The starting design was a nanobody set against a head-tail adaptor protein from an unclassified Pseudoclavibacter. Every structure and outcome here reflects a prediction model's view of the interface, and none was measured in a lab.

Target: MRIDRYLPHRNLVTEHLYEGSGPDGDNFQTLTVPRALIVDKVMIVRDKDGVETTSTCQVAVPLNYLCTPGSEITLWAGTEHERRTKVIAAARAEYSAATPNHATLYCE

Starting nanobody: EVQLVESGGGLVQAGGSLRLSCVASGIDIANHWLAWYRQPPGNERDWVATIVDDLTQYADSVKGRFTVSRDNAKNTLYLQMNSLEPEDTATYYCWDDDEDIWGQGTLVTVSS

The predicted pose of the binder on its target:
Amino acid sequence: MRIDRYLPHRNLVTEHLYEGSGPDGDNFQTLTVPRALIVDKVMIVRDKDGVETTSTCQVAVPLNYLCTPGSEITLWAGTEHERRTKVIAAARAEYSAATPNHATLYCE
Amino acid sequence: EVQLVESGGGLVQAGGSLRLSCVASGIDIANHWLAWYRQPPGNERDWVATIVDDLTQYADSVKGRFTVSRDNAKNTLYLQMNSLEPEDTATYYCWDDDEDIWGQGTLVTVSS
């Protein structure tokens, strides 16, 4: 059974979270996002400063994997399409009163 | 109880169209990660399409021909299949990733 044919939205995104500096330079925590939907689509979004910026990719992630604009992520991790990119903007999906269950990251 | 029920499968000639439905009961699927898979005769179950909120993604073999959508008021997931080919012949399943449940499947047969 091929993993990519059965579970195409699992483990394809890695977040790179800054943790501080040490003797050998900056330290980053890498987090594998357990499920993500990667949509390679060009659109215009406003960044954190209100400037219109081109997003080439939108990524749905579980809400606890929301990361701030300026964070870096790796898309299509472990595949021939793997690439590192930066989050321009992020939005929480606000559904029923109980809990939203995902966030959308707008990436370069 | 909690279940997903697919319908809309059948026999169609190549080039034709079908719309599949997946009705959820016992749960509200509005915020859920939902997908369609298909299992061709004698083969493994393959991913077809996923929808999260208004974001959609498709397997390369169906892009431009299939459209996944949902109607939250009817608690229903849809798959619109156009320009059908014999290679689309399969049992189609809906899947709810949040609940990790599958429907029973609906058979689609595309004759040439």
């Amino acid at each position: 059974m091929r993993i990519d044919r059965y579970l195409p939205h699992r483990n394809l995104v890695t977040e790179h979270l800054y943790e501080g500096s040490g003797p050998d330079g900056d330290n980053f925590q890498t987090l594998t996002v357990p499920r993500a939907l990667i949509v390679d689509k060009v659109m215009i979004v406003r960044d954190k400063d209100g400037v219109e910026t081109t997003s080439t990719c939108q990524v749905a992630v579980p809400l606890n994997y929301l990361c701030t604009p300026g964070s870096e992520i790796t898309l299509w991790a472990g595949t021939e399409h793997e690439r590192r990119t930066k989050v321009i903007a992020a939005a929480r999906a606000e559904y029923s009163a109980a809990t939203p269950n995902h966030a959308t990251l707008y990436c370069e | 109880e909690v279940q997903l029920v697919e319908s809309g499968g059948g026999l169609v000639q190549a080039g034709g169209s079908l719309r599949l439905s997946c009705v959820a009961s016992g749960i509200d699927i509005a915020n859920h990660w939902l997908a369609w898979y298909r299992q061709p005769p004698g083969n493994e179950r393959d991913w077809v399409a996923t929808i999260v909120d208004d974001l959609t993604q498709y397997a390369d073999s169906v892009k431009g021909r299939f459209t996944v959508s949902r109607d939250n008021a009817k608690n229903t997931l849809y798959l619109q299949m156009n320009s059908l080919e014999p290679e689309d012949t399969a049992t189609y399943y809906c899947w709810d990733d949040d609940e990790d449940i599958w429907g029973q499947g609906t058979l689609v047969t595309v004759s040439s």

Numbering runs sequentially along each chain, without an antibody scheme. The binder's W33 sat at the center, between the target's H9, L37 and H102. CDR2 lay across the target's strands around L37, V39 and A60, while the acidic CDR3 faced its R10 and R35. Framework residues Y37 and W47 met the target's Y6 and P8.

## Mutant 1: L55I + D98L

In CDR2, L55 packed against the target's V39 and A60. In CDR3, D98 formed a salt bridge with the target's R35 and a hydrogen bond to N101. The variant's predicted affinity was far lower than that of the running best, still the starting design.

No reliable pose emerged. Leucine cannot replace aspartate's polar bonds, and isoleucine branches closer to the backbone than leucine, so either change could have been responsible.

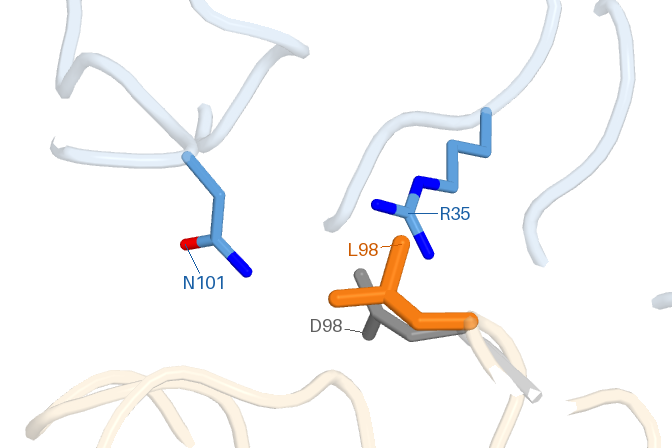
D98L laid onto the earlier pose near the target's R35 and N101, with the old side chain gray, the new one orange and target residues blue. Dashes in these pictures mark polar contacts in a single prediction; some don't hold up in repeat predictions, and the text doesn't count them.

## Mutant 2: V52I + D97G

V52 in CDR2 nestled against the target's L37, A60 and H102, and D97 in CDR3 paired with both target arginines. The mutations made predicted binding much weaker.

The model could not place this mutant with confidence. Glycine removed a charge and may have loosened the loop, while isoleucine may have crowded a snug site.

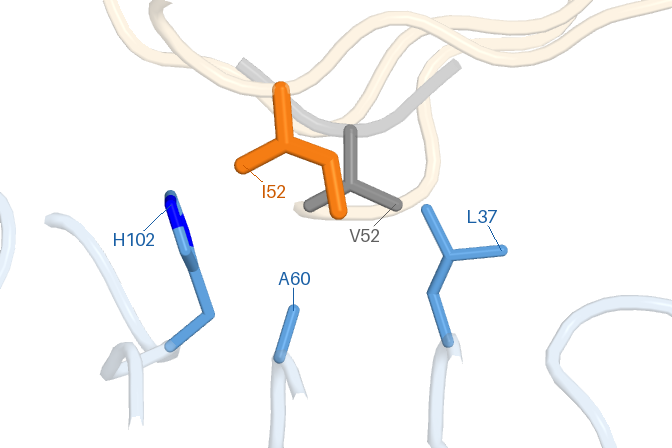
V52I among the target's L37, A60 and H102.

## Mutant 3: N31D

N31 in CDR1 rested on the target's Y95. A quick pass suggested that N31D hurt predicted binding.

D31 left the tyrosine and made a backbone hydrogen bond to the target's N101. The binder's Y37 gained a bond to the target's L7 backbone, but its W95 lost touch with the target's H9. The new bonds apparently did not repay the lost packing.

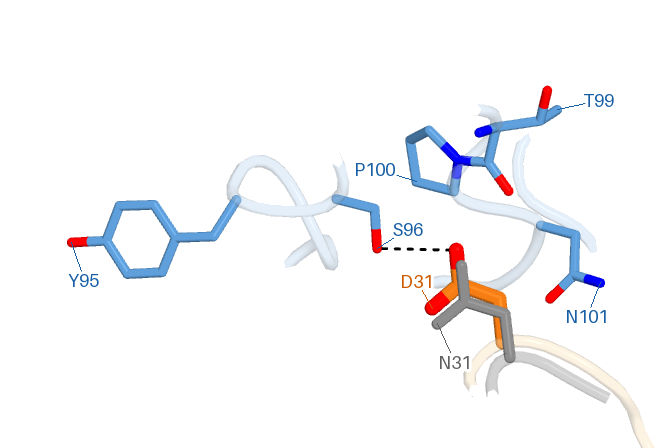
N31D near the target's Y95, P100 and N101.

## Mutant 4: T50M

T50 in CDR2 packed against the target's L37. The T50M variant's affinity was estimated to be close to that of the running best.

Methionine kept that contact and also reached the target's H9. There seemed to be room for a longer side chain but no reward for it, so threonine stayed.

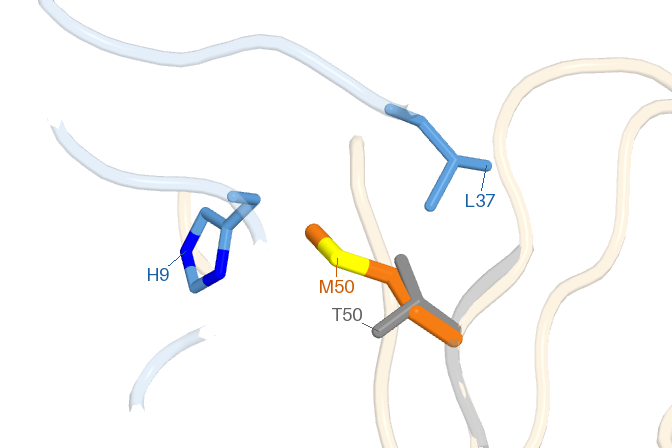
T50M beside the target's H9 and L37.

## Mutant 5: W33F + D53N

W33 in CDR1 touched the target's H9, R35, A36, L37, A60, V61 and H102, and D53 in CDR2 leaned on that same H102. Together, the mutations made predicted binding stronger, and this became the running best.

The pose shifted. F33 gave up the target's A60 and V61 but kept the rest, while N53 added packing on its A93 and a hydrogen bond to its H102 backbone. The binder's N31 bonded to the target's A93 and H102, and D28 met the target's Y95, though D97 lost its salt bridge to the target's R35. A smaller ring and a neutral amide may have let the loops settle better, but neither was tested alone.

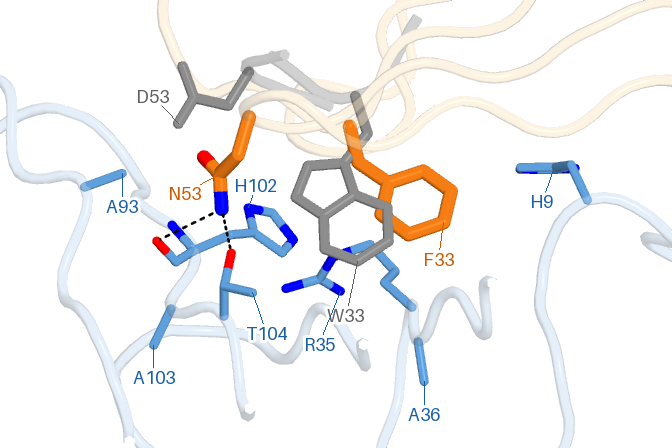
W33F + D53N with the target's H9, R35, A93 and H102.

## Mutant 6: D97E

D97 now held a salt bridge to the target's R10, hydrogen-bonded to H9, and packed on H9 and R35. On a quick pass, D97E seemed to help predicted binding, and it was carried forward.

E97 kept the R10 bridge and R35 packing but let go of H9. The binder's Y37 moved from the target's H9 back to Y6, its A35 also left H9, and its D28 traded the target's Y95 for A98. Glutamate's extra carbon plausibly preserved the charge pair while letting the nanobody sit more comfortably.

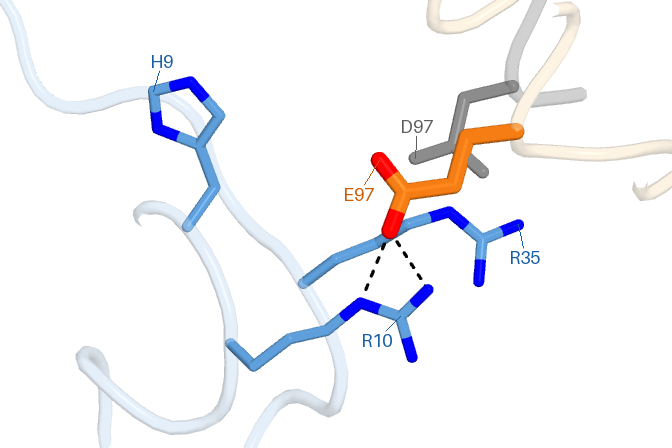
D97E beside the target's H9, R10 and R35.

## Mutant 7: H32L + F33Q

In CDR1, H32 packed on and hydrogen-bonded to the target's N101, and F33 filled the center of the site. Estimated affinity fell far below that of the running best.

L32 packed on the target's P100 instead, and Q33 only grazed its R35 and H102. The binder's Q57 picked up the target's H9. Losing the ring's broad packing was a likely cause, though the missing hydrogen bond may have contributed.

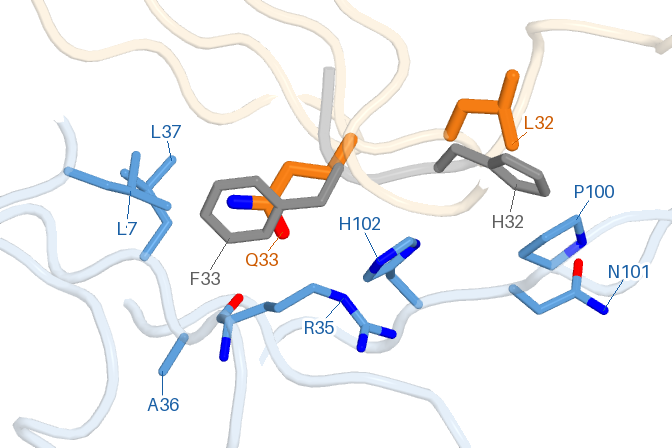
H32L + F33Q near the target's R35, P100, N101 and H102.

## Mutant 8: A30G

A30 in CDR1 just brushed the target's Y95. A30G made little difference to predicted binding and was not kept.

Glycine made the same glancing contact, suggesting that alanine's methyl group had done little at this edge.

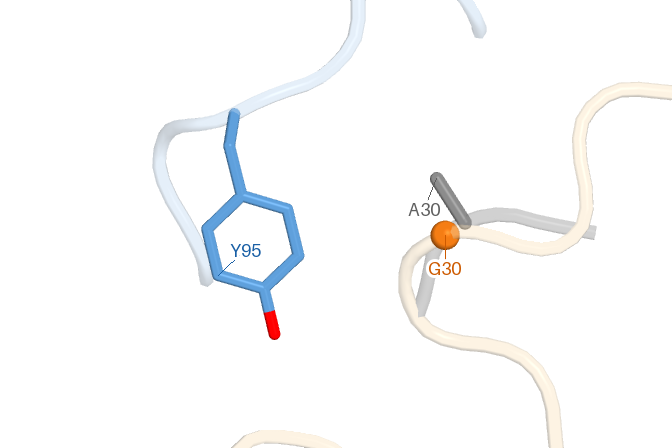
A30G beside the target's Y95.

## Mutant 9: D28I + F33W

D28 in CDR1 lay against the target's A98, while F33 contacted its H9, R35, A36, L37 and H102. At first look, the pair seemed to hurt predicted binding badly.

I28 moved onto the target's Y95, and W33 kept the ring's contacts except H9. The binder's E97 gained a salt bridge to the target's R35. These contacts do not readily explain so large a drop. Tryptophan had served in the starting design, so it may have suited the shifted pose less well, or I28 may have been at fault.

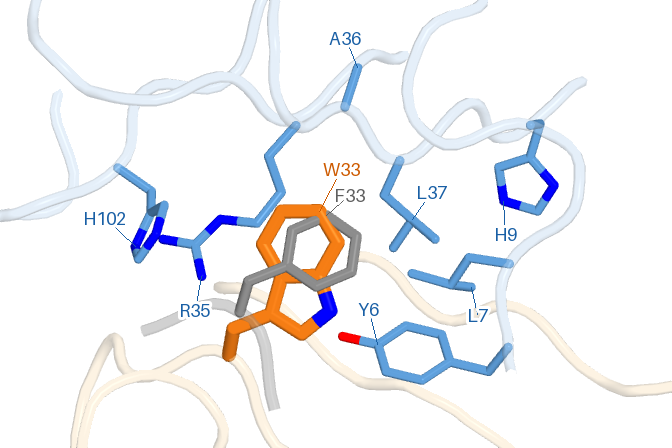
F33W among the target's H9, R35, L37 and H102.

## Mutant 10: F33L + A59E

F33 again supplied the central packing, whereas A59 in CDR2 had no lasting target contact. The variant's estimated affinity was far lower than that of the running best.

L33 hardly reached the target's H102, and E59 found no partner. The binder's D28 lost the target's A98, while Q57 gained its H9. An indirect effect of E59 remained possible, but a hydrophobic side chain without a flat ring seemed insufficient at position 33.

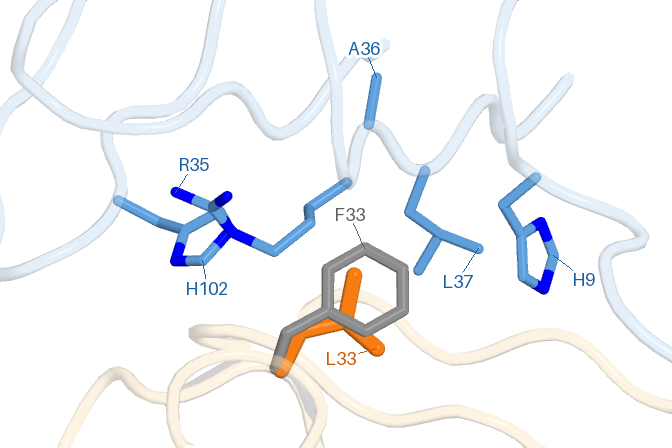
F33L with the target's H9, R35, L37 and H102.

## Mutant 11: H32Q

H32 both packed against and hydrogen-bonded to the target's N101. H32Q left predicted binding about the same, and histidine stayed.

Glutamine kept the hydrogen bond without the packing, so the histidine ring appeared dispensable when that bond survived.

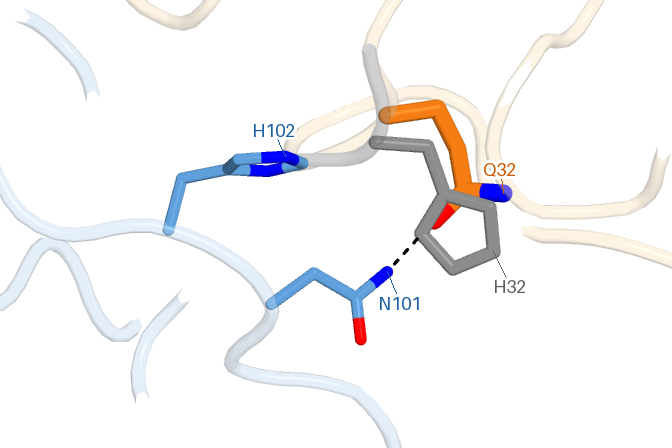
H32Q near the target's N101 and H102.

## Mutant 12: L55F

In the running best, L55 lay across the target's V39, Q58, V59 and A60. A quick check had L55F hurting predicted binding severely.

No dependable pose was found. Phenylalanine is hydrophobic too, but its rigid ring was probably too bulky for this patch of strand.

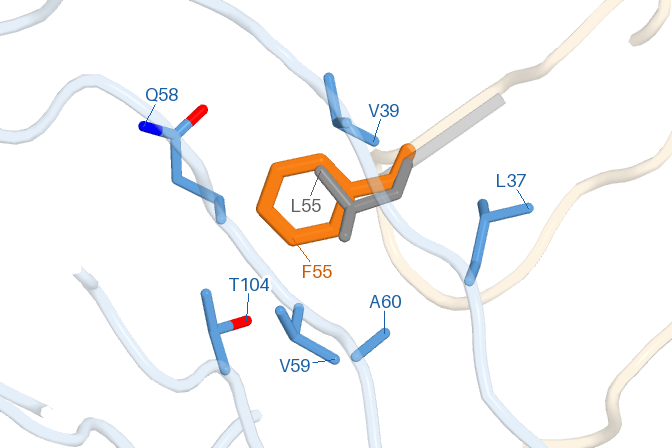
L55F with the target's V39, Q58, V59 and A60.

## Mutant 13: L55T

This mutation replaced the same leucine over the target's V39 and A60. The L55T variant's affinity was estimated to be far below that of the running best.

Again the pose was uncertain. Threonine is shorter and partly polar, and likely could not cover the surface that leucine did.

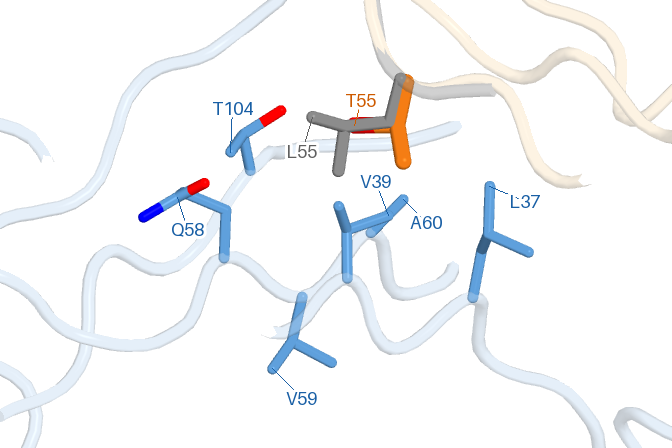
L55T laid onto the earlier pose by the target's V39, Q58, V59 and A60.

## Mutant 14: N31K + E97W

N31 packed on the target's A93 and made a backbone hydrogen bond to H102, while E97 paired with the target's R10 and lay on R35. The mutations made predicted binding far weaker.

The complex had no trustworthy pose. Tryptophan removed the acid facing the arginines, and lysine added length and positive charge in CDR1. Either could have disrupted the fit.

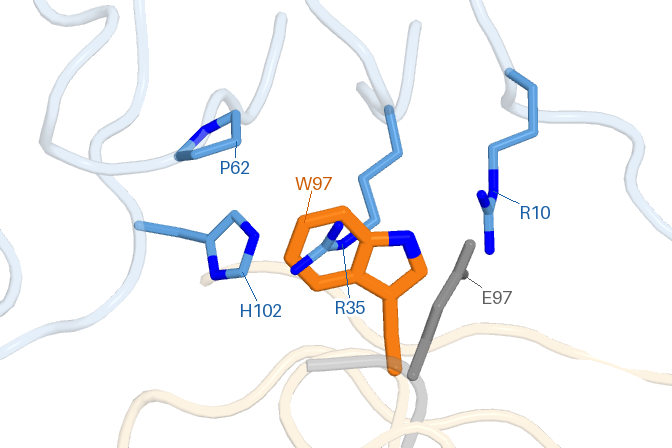
E97W laid onto the earlier pose near the target's R10 and R35.

## Mutant 15: N53S

N53 now packed on the target's H102 and hydrogen-bonded to T104. On a quick pass, N53S seemed neutral for predicted binding, and it was not adopted.

Serine only skimmed the target's T104, and the binder's D28 lost the target's A98. Asparagine's particular contacts therefore seemed optional, which cautions against crediting them for mutant 5's gain.

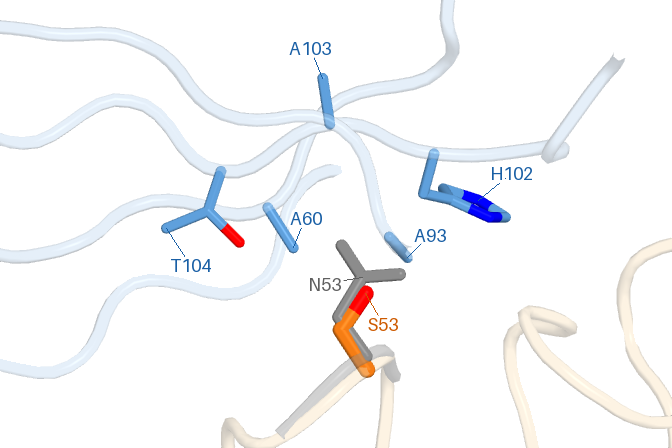
N53S near the target's H102 and T104.

## Mutant 16: L55E

L55 still covered the target's V39, Q58, V59 and A60. The variant's predicted affinity was far lower than that of the running best.

The model settled on no clear pose. Burying a carboxylate against a largely nonpolar patch would be costly. With the other replacements, this suggested a need for both leucine's shape and its hydrophobicity.

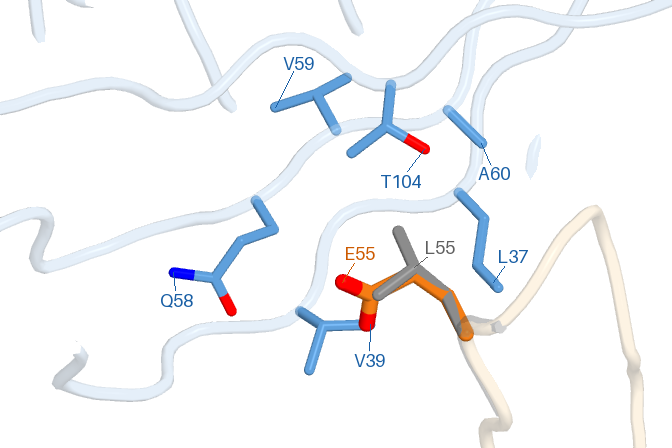
L55E laid onto the earlier pose by the target's V39, Q58, V59 and A60.

## Mutant 17: H32N + Q57Y

H32 bonded to the target's N101, while Q57 in CDR2 packed on the target's L37 and hydrogen-bonded to its I38 backbone. The pair made predicted binding much weaker.

No convincing pose remained. Asparagine may have been too short to reach its partner, and tyrosine could hardly mimic glutamine's amide against the strand.

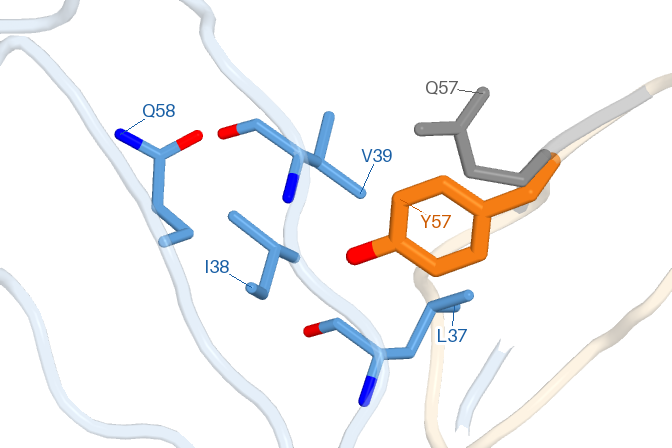
Q57Y laid onto the earlier pose near the target's L37 and I38.

## Mutant 18: A30E + Q57Y

A30 lightly touched the target's Y95, and Q57 held the strand at its L37 and I38. A quick look suggested heavy damage to predicted binding.

This pose was also unresolved. Q57Y was common to both this mutant and the previous one, making it the likelier culprit, although it was never tested alone.

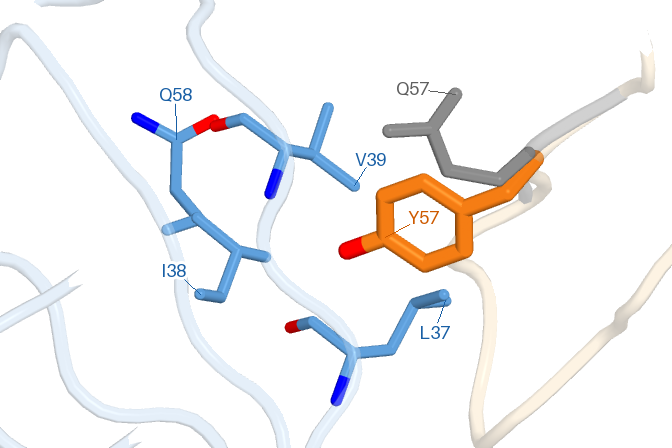
Q57Y laid onto the earlier pose beside the target's L37, I38 and V39.

## The best design

Mutant 6, carrying W33F + D53N + D97E, was the best overall. Its predicted binding was far better than the starting design's, with a moderately confident interface.

Final nanobody: EVQLVESGGGLVQAGGSLRLSCVASGIDIANHFLAWYRQPPGNERDWVATIVNDLTQYADSVKGRFTVSRDNAKNTLYLQMNSLEPEDTATYYCWDEDEDIWGQGTLVTVSS

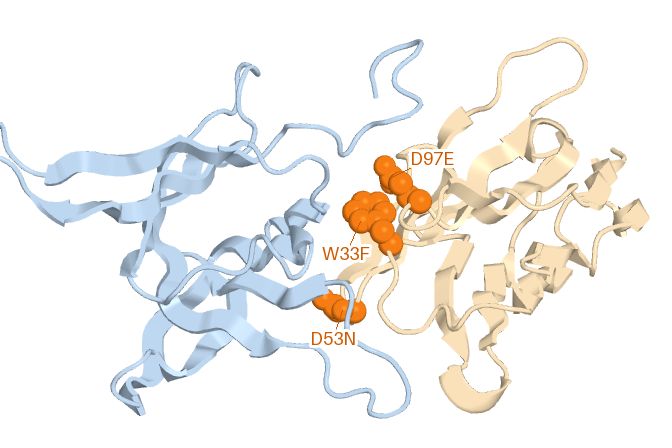
The final complex, with the target pale blue, the binder pale orange and side chains that differ from the start as orange spheres.

## What this target wants

The predictions favored an aromatic ring at binder position 33, phenylalanine in the best design, between the target's H9, L37 and H102. They favored leucine at 55 over the target's V39 and A60, and glutamate over aspartate at 97, facing its R10. Paired mutations gave less direct support for keeping the binder's V52, Q57 against the target's I38 backbone, and D98 opposite its R35.

The binder's edges were more forgiving: position 30 accepted glycine, 32 glutamine, 50 methionine and 53 serine. The predictions argued against bulky, small polar or charged replacements at 55, and against aspartate at 31 in the starting pose. More tentatively, they disfavored losing the ring at 33, placing tyrosine at 57, or stripping the acids from CDR3.